Q: The target is a mechanosensitive ion channel family protein from Planctomycetota.

Target sequence: MKQEEIINLVQQKLDMHQPKDYRLDVEPRSVRQEQDWWFVGVKPSTAGIRRYSYYDVMAQVSREIEDQCGVNITLVPPPSGVRRKD

Starting nanobody, numbered sequentially along its chain: QVQLQESGGGLVQAGGSLRLSCTTSGLDLNRSILSWFRQAPGEEREFVGAIIWRPRFEDYADSVKGRFTISRDNAKNTFYLQMNSLKTEDTAVYYCAAIPMSPRGGGEEKDYWGQGTQVTVSS

Folding the sequences together gives this model.
Amino acid sequence: MKQEEIINLVQQKLDMHQPKDYRLDVEPRSVRQEQDWWFVGVKPSTAGIRRYSYYDVMAQVSREIEDQCGVNITLVPPPSGVRRKD
Amino acid sequence: QVQLQESGGGLVQAGGSLRLSCTTSGLDLNRSILSWFRQAPGEEREFVGAIIWRPRFEDYADSVKGRFTISRDNAKNTFYLQMNSLKTEDTAVYYCAAIPMSPRGGGEEKDYWGQGTQVTVSS
Repeated sequence: MKQEEIINLVQQKLDMHQPKDYRLDVEPRSVRQEQDWWFVGVKPSTAGIRRYSYYDVMAQVSREIEDQCGVNITLVPPPSGVRRKD
Repeated sequence: QVQLQESGGGLVQAGGSLRLSCTTSGLDLNRSILSWFRQAPGEEREFVGAIIWRPRFEDYADSVKGRFTISRDNAKNTFYLQMNSLKTEDTAVYYCAAIPMSPRGGGEEKDYWGQGTQVTVSS
């Protein structure tokens, strides 16, 4: 699949599971592929959200895409734009 | 069938360290959001930390940053919470949790929790 197709697929699935109080949107600049695996950053529209619900939606969409489309994918919070080293 | 079981809780003095274990079955740790929560008496369950291993992503509550670390041993199907510089306010029941990011079959609810392990930090 091409990168634009991945972005559109993820956003479509997110739109089926959007939280009530904020939006989750793909961060297009965070999308990358490593071998046969896609990593897609998903950003909430506001700060201070409950982390568990945000993580739950990302995991649910990841599962649905792999199950329904056969695409290896992980949705993850995008990098903050600041370098992080562990 | 996915199962999570915490162990390693106990009584420890303030300033001490403790490592909690979450032994899992039926779960791919590489394809899951792995997390720890805690609940003190009379309070709501509180987020402690979460990790995604690939790509590497870590998130910790401000109250535990720099003191707590999540790690894993894939060969043992186990992930850990290393707790250092413990404070009395860290006293709680600790729960491990996992949200699989790969399919488990249709219709099943997707987040899994352990039963909890007590950590008591004495002054």

A: All structures and binding effects here are model predictions, and experiments might show something different.

Q: The first trial is P100A/M101L/S102G, in the binder's CDR3. P100 makes a backbone hydrogen bond to target R63, M101 rests on target A59 and T74, and S102 grazes target R63 and E66. What happens?

A: The variant ranks lower, so the starting design remains the current lead. L101 keeps the packing, G102 takes over the backbone bond, and binder K110 meets target Q60. These contacts don't explain the drop.

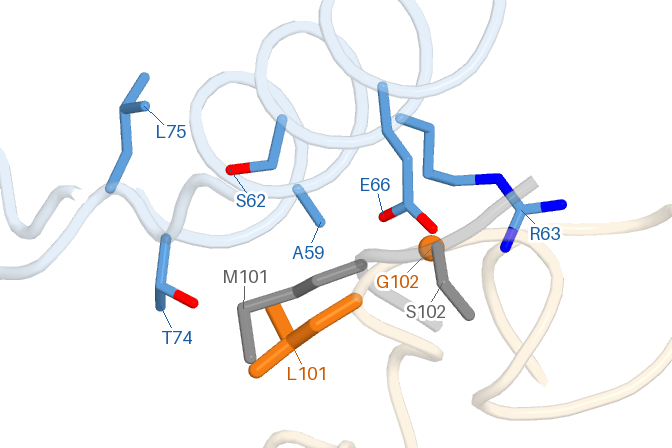
M101L and S102G, with old side chains gray and new ones orange, near target A59, S62, R63, E66, T74 and L75 in blue. Throughout, dashed lines are the polar contacts of just the one model drawn; some don't hold up in repeat predictions, and the text doesn't count them.

Q: In CDR2, D59 forms a salt bridge with target R51 and a hydrogen bond with target Y55. What does D59A do?

A: It is computed to be strongly unfavorable, and no reliable binding arrangement emerges. Alanine can make neither interaction, which suggests that the aspartate anchors the binder.

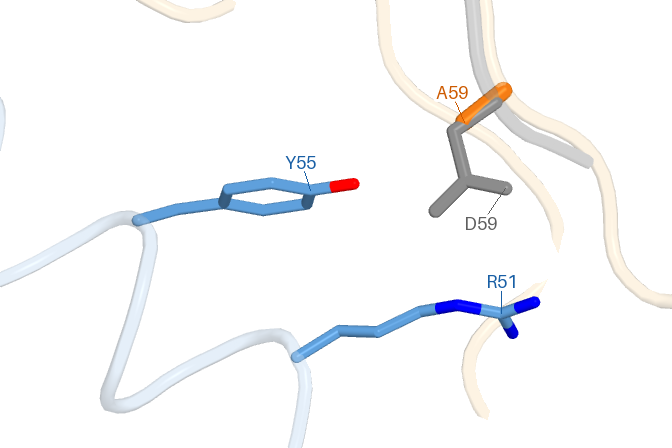
D59A laid onto the earlier pose, with target R51 and Y55.

Q: Nearby, F57 lies against target Y55, V76 and P77. How about F57G?

A: It ranks far lower, with the binder's placement uncertain. Besides removing the side chain, glycine may make CDR2 too flexible.

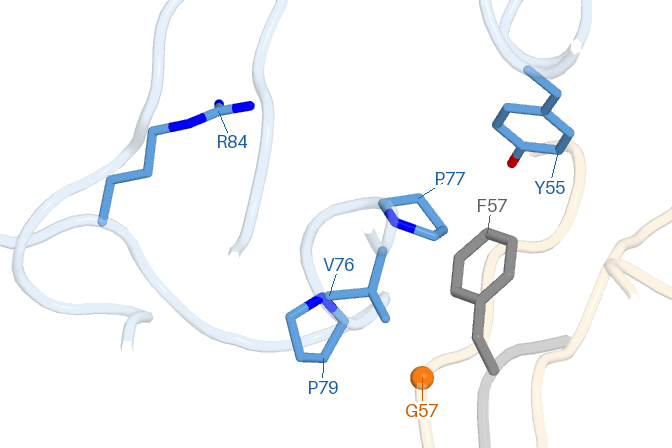
F57G near target Y55, V76 and P77.

Q: E109G changes a CDR3 residue with no consistent target contact. Does it matter?

A: It ranks higher and becomes the current lead. G109 only brushes target R63, but binder S102 and G107 now make backbone hydrogen bonds to that arginine in place of P100. Binder R104 gains a salt bridge to target E66, and binder D111 no longer sits close to the like-charged target D56. Glycine probably lets the loop settle differently.

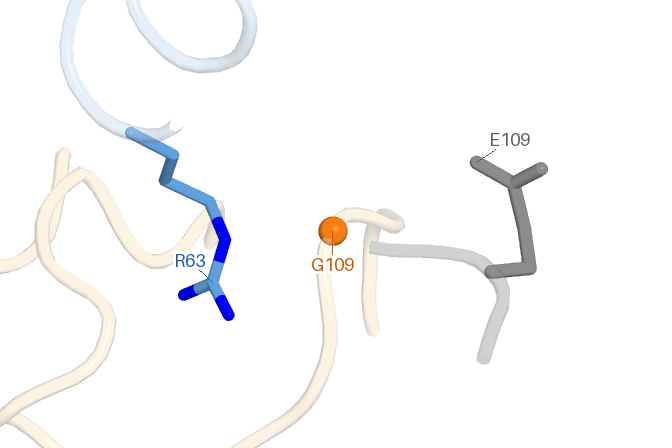
E109G and target R63, with the old binder laid onto the new pose.

Q: D111, in CDR3, now rests against target Y52. What comes of D111Y?

A: This variant is predicted to bind more tightly and is carried forward. Y111 hydrogen-bonds to the backbone of target Y52 and lies against target Y52 and D56, though binder F57 leaves target Y55. A large neutral ring plausibly suits this partly aromatic, partly acidic helix.

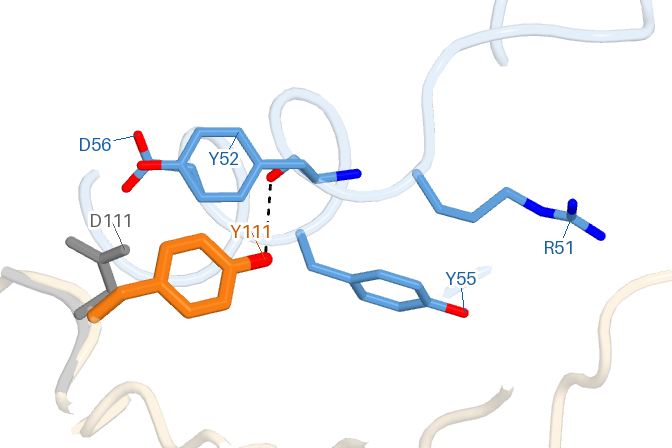
D111Y with target R51, Y52, Y55 and D56.

Q: That leaves binder F57 touching target P77. What about F57P?

A: The ranking is about level, so the current lead stays. P57 has no stable contact, binder P100 regains its backbone bond to target R63, and binder Y111 loses target D56. The ring seems dispensable here, perhaps because proline holds the loop in shape where glycine could not.

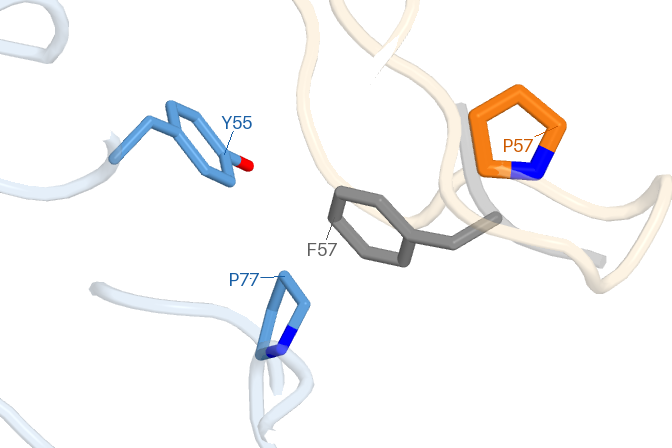
F57P beside target Y55 and P77.

Q: And M101P, where the CDR3 methionine sits on target A59 and T74?

A: The calculation strongly disfavors it and yields no dependable pose. Proline shortens the side chain, removes the backbone NH and restricts the loop, any of which could spoil the fit.

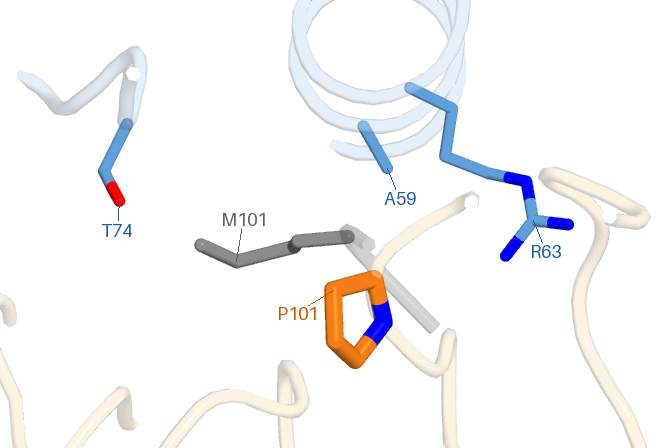
M101P laid onto the earlier pose, with target A59, R63 and T74.

Q: Next is D59E/P100D/G109L. D59 bonds with target R51 and Y55, P100 skims target A59 and R63, and G109 also skims that arginine. How does it rank?

A: Far lower, with no trustworthy complex to inspect. Glutamate keeps the charge but may be too long for the site, although either CDR3 mutation could also be responsible.

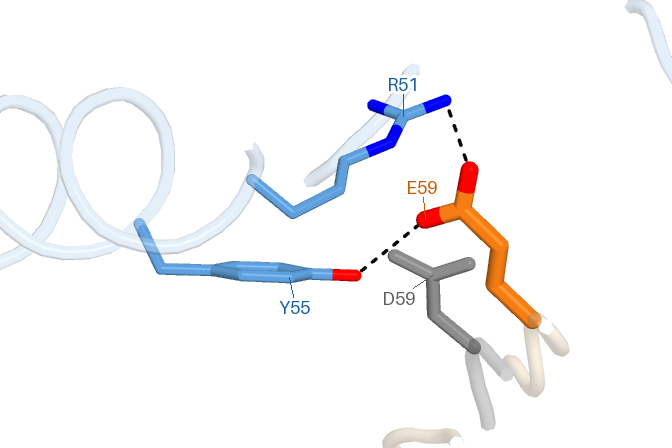
D59E with target R51 and Y55.

Q: D59Y/R104Q/Y111Q replaces the same aspartate, along with R104, which bonds to target E66 and N72, and Y111, which covers target Y52 and D56. What is the result?

A: Binding is predicted to be much weaker, and the pose is unresolved. Removing the charges that pair with target R51 and E66 is a likely cause, but the mutations can't be separated.

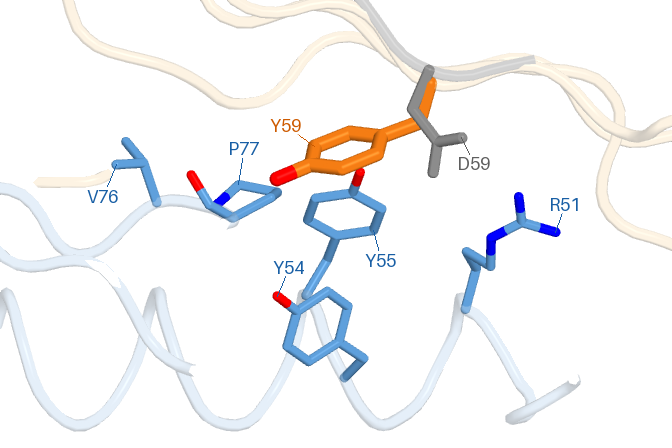
D59Y laid onto the earlier pose, with target R51, Y54, Y55, V76 and P77.

Q: What if Y111N alone replaces the ring on target Y52 and D56?

A: That ranks lower. N111 still touches target Y52 but loses the bond to its backbone and the contact with target D56. Binder F57 and I99 gain target Y55, while binder I52 loses target V76. Asparagine probably lacks tyrosine's reach.

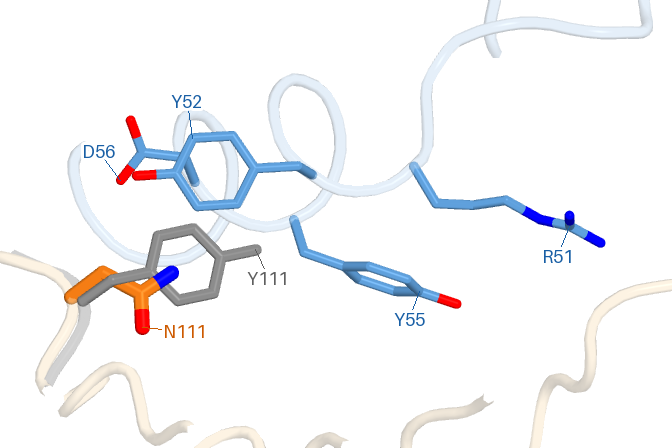
Y111N with target R51, Y52, Y55 and D56.

Q: R56, in CDR2, has no lasting contact with the target. How does R56G fare?

A: The rank is essentially unchanged, and the current lead is kept. G56 makes no steady contact either, and binder I99 shifts from target D56 to Y55. The arginine appears to contribute little.

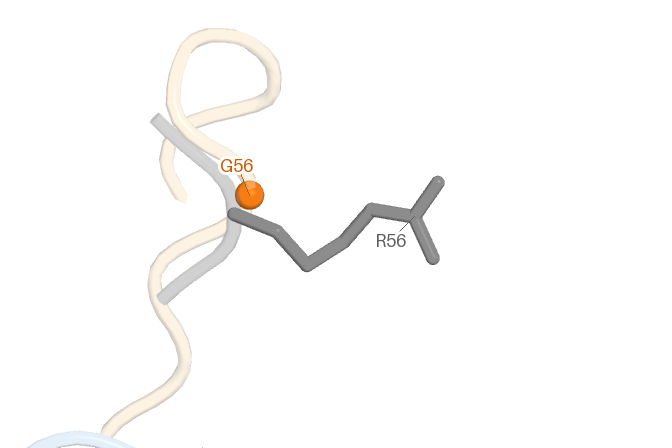
R56G, with no target residue close enough to draw.

Q: Consider R54W/G109T/Y111N. R54, in CDR2, pairs with target E34 and leans on target F39, G109 grazes target R63, and Y111 covers target Y52 and D56. What is predicted?

A: Much weaker binding. W54 lies against target W37 and F39 without the salt bridge, T109 touches target Q60 and hydrogen-bonds to target R63, and N111 hydrogen-bonds to target Y52. Y111N is unfavorable alone, and the lost charge pair or lost glycine may add to the cost.

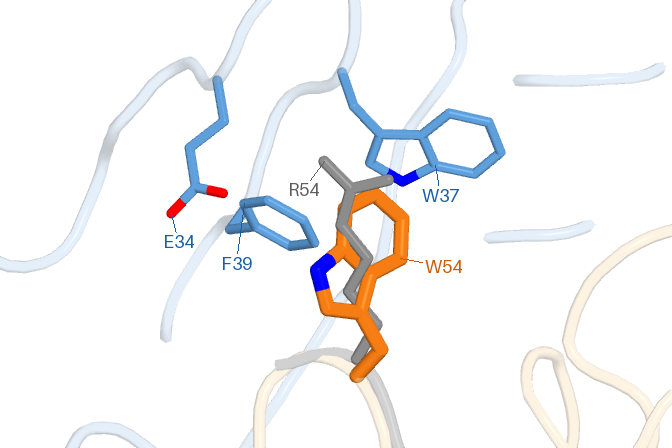
R54W with target E34, W37 and F39.

Q: In F57Y/P103A/G109P, F57 starts on target P77, P103 in CDR3 on target R63, E66 and D67, and G109 at the edge of target R63. Where does this land?

A: Far below the current lead. Y57 keeps its contact and P109 meets target Q60 and R63. A103 makes a backbone bond to target E66 but loses target D67, and binder S102 loses its backbone bond to target R63. Removing one proline and adding another may distort CDR3.

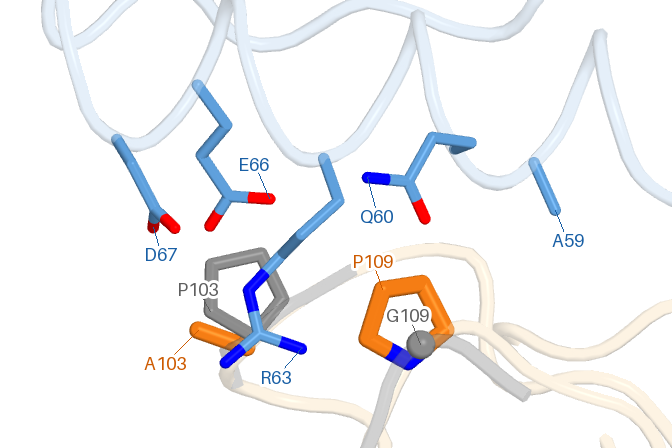
P103A and G109P near target A59, Q60, R63, E66 and D67.

Q: What does Y111M do, given the tyrosine's contacts with target Y52 and D56?

A: It is computed to be unfavorable. M111 retains only the packing against target Y52. Binder F57 and I99 gain target Y55, but binder F37 loses target Y52 and binder R104 loses target N72. Hydrophobic bulk apparently can't replace a ring that also hydrogen-bonds.

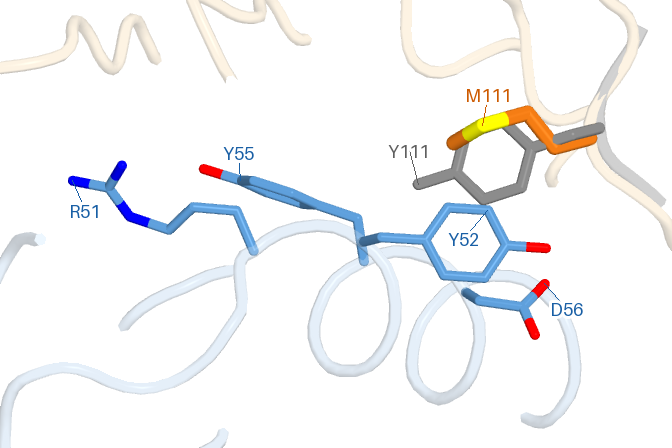
Y111M with target R51, Y52, Y55 and D56.

Q: S102, in CDR3, has a backbone bond to target R63 and a hydrogen bond to target E66. What about S102N?

A: It is heavily disfavored by the calculation. The backbone bond survives, but the bond to target E66 goes, and binder R104 loses both target E66 and N72. Serine's small hydroxyl side chain probably helps position this whole stretch.

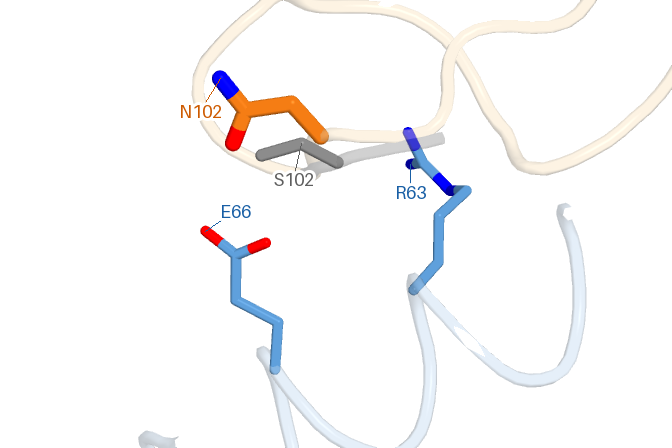
S102N with target R63 and E66.

Q: Now R56G/F57I/P100T. R56 has no regular partner, F57 touches target P77, and P100 brushes target A59 and R63. How does it compare?

A: It is favored by the calculation and becomes the current lead. G56 still has no partner, I57 fits against target V76 and P77, and T100 hydrogen-bonds to target R63. Binder R31 gains bonds to target E66 and N72, and binder I52 reaches target Y55, while binder P55, I99 and G107 give up contacts. Since R56G alone changes little, the new packing or hydrogen bonding may be responsible, but neither F57I nor P100T is tested alone.

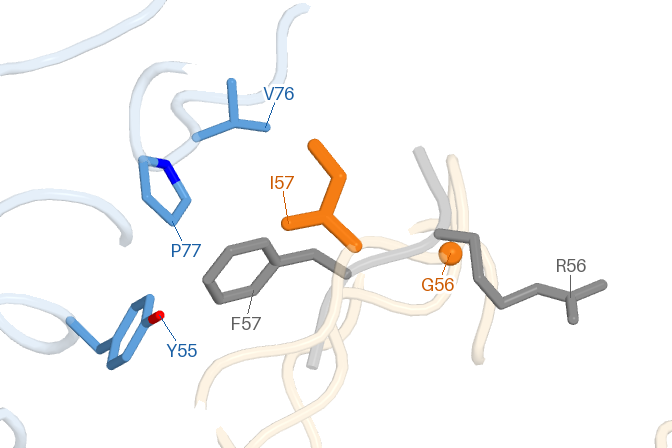
F57I and R56G with target Y55, V76 and P77.

Q: Take N30S/I52Q/S102L. N30 in CDR1 skims target W37, I52 in CDR2 sits on target Y55, V76 and P77, and S102 bonds to target R63 and E66. What follows?

A: The design ranks far lower. S30 still skims target W37. Q52 bonds to the backbone of target L75 but packs only against target V76. L102 loses target E66, binder T100 and M101 lose their bonds to target R63, and M101 also leaves target A59. A polar group on a hydrophobic patch and extra bulk in CDR3 may both hurt.

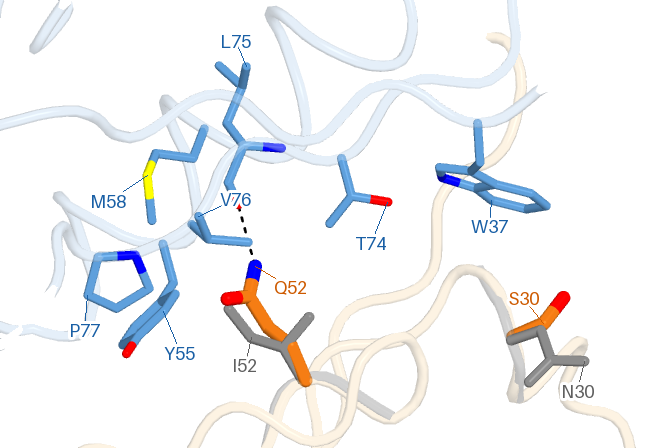
I52Q and N30S near target W37, Y55, L75, V76 and P77.

Q: And I57W/G107P/G109E? I57 rests on target V76 and P77, both CDR3 glycines lightly touch target R63, and G109 also grazes target D56.

A: It is predicted to bind much more weakly. W57 trades target V76 for P79, and P107 and E109 make no stable contact. Binder T100 now bonds to target R63 through the backbone, M101 loses its bond to that arginine, and S102 loses target E66. Replacing the glycines may disturb CDR3, though tryptophan could contribute.

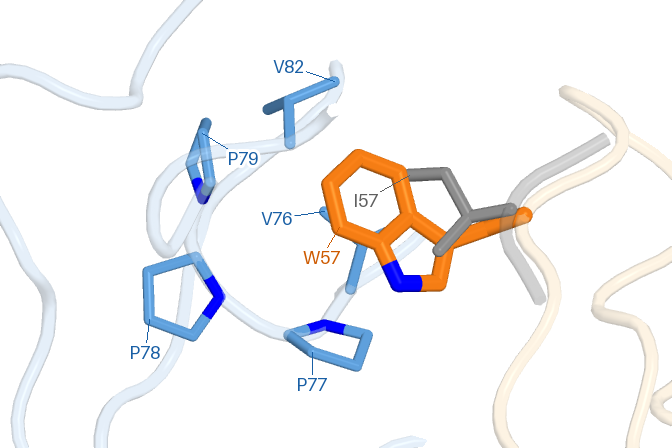
I57W with target V76, P77, P78, P79 and V82.

Q: Which design is best overall?

A: The one carrying R56G/F57I/P100T/E109G/D111Y. It ranks far higher than the start, and its interface is predicted with confidence.

Final sequence: QVQLQESGGGLVQAGGSLRLSCTTSGLDLNRSILSWFRQAPGEEREFVGAIIWRPGIEDYADSVKGRFTISRDNAKNTFYLQMNSLKTEDTAVYYCAAITMSPRGGGEGKYYWGQGTQVTVSS

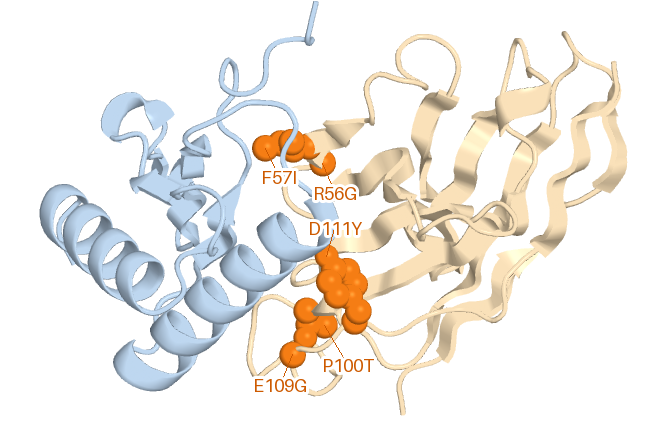
The final complex, with the target pale blue, the binder pale orange and side chains that differ from the start as orange spheres.

Q: What does this target want from a binder?

A: Around target R51, Y52 and Y55, the predictions favor an aspartate at binder position 59 and a tyrosine at 111, supported by the framework aromatics F37, F47 and W113. For target V76 and P77, they favor hydrophobic side chains at binder 52 and 57, both isoleucine in the best design. Binder R31, R54 and P55 cover the patch formed by target W37 and F39.

Along the helix bearing target R63 and E66, they favor a closely fitted CDR3: T100 for hydrogen bonding, M101 and P103 for packing, a small serine at 102, a positive R104 and a flexible glycine at 109. Several of these preferences rest only on combined mutations.

The predictions argue against replacing binder D59 or Y111, enlarging S102, or placing glycine at 57 or proline at 101. New contacts elsewhere seem unlikely to make up for disturbing these anchors or the shape of the loops.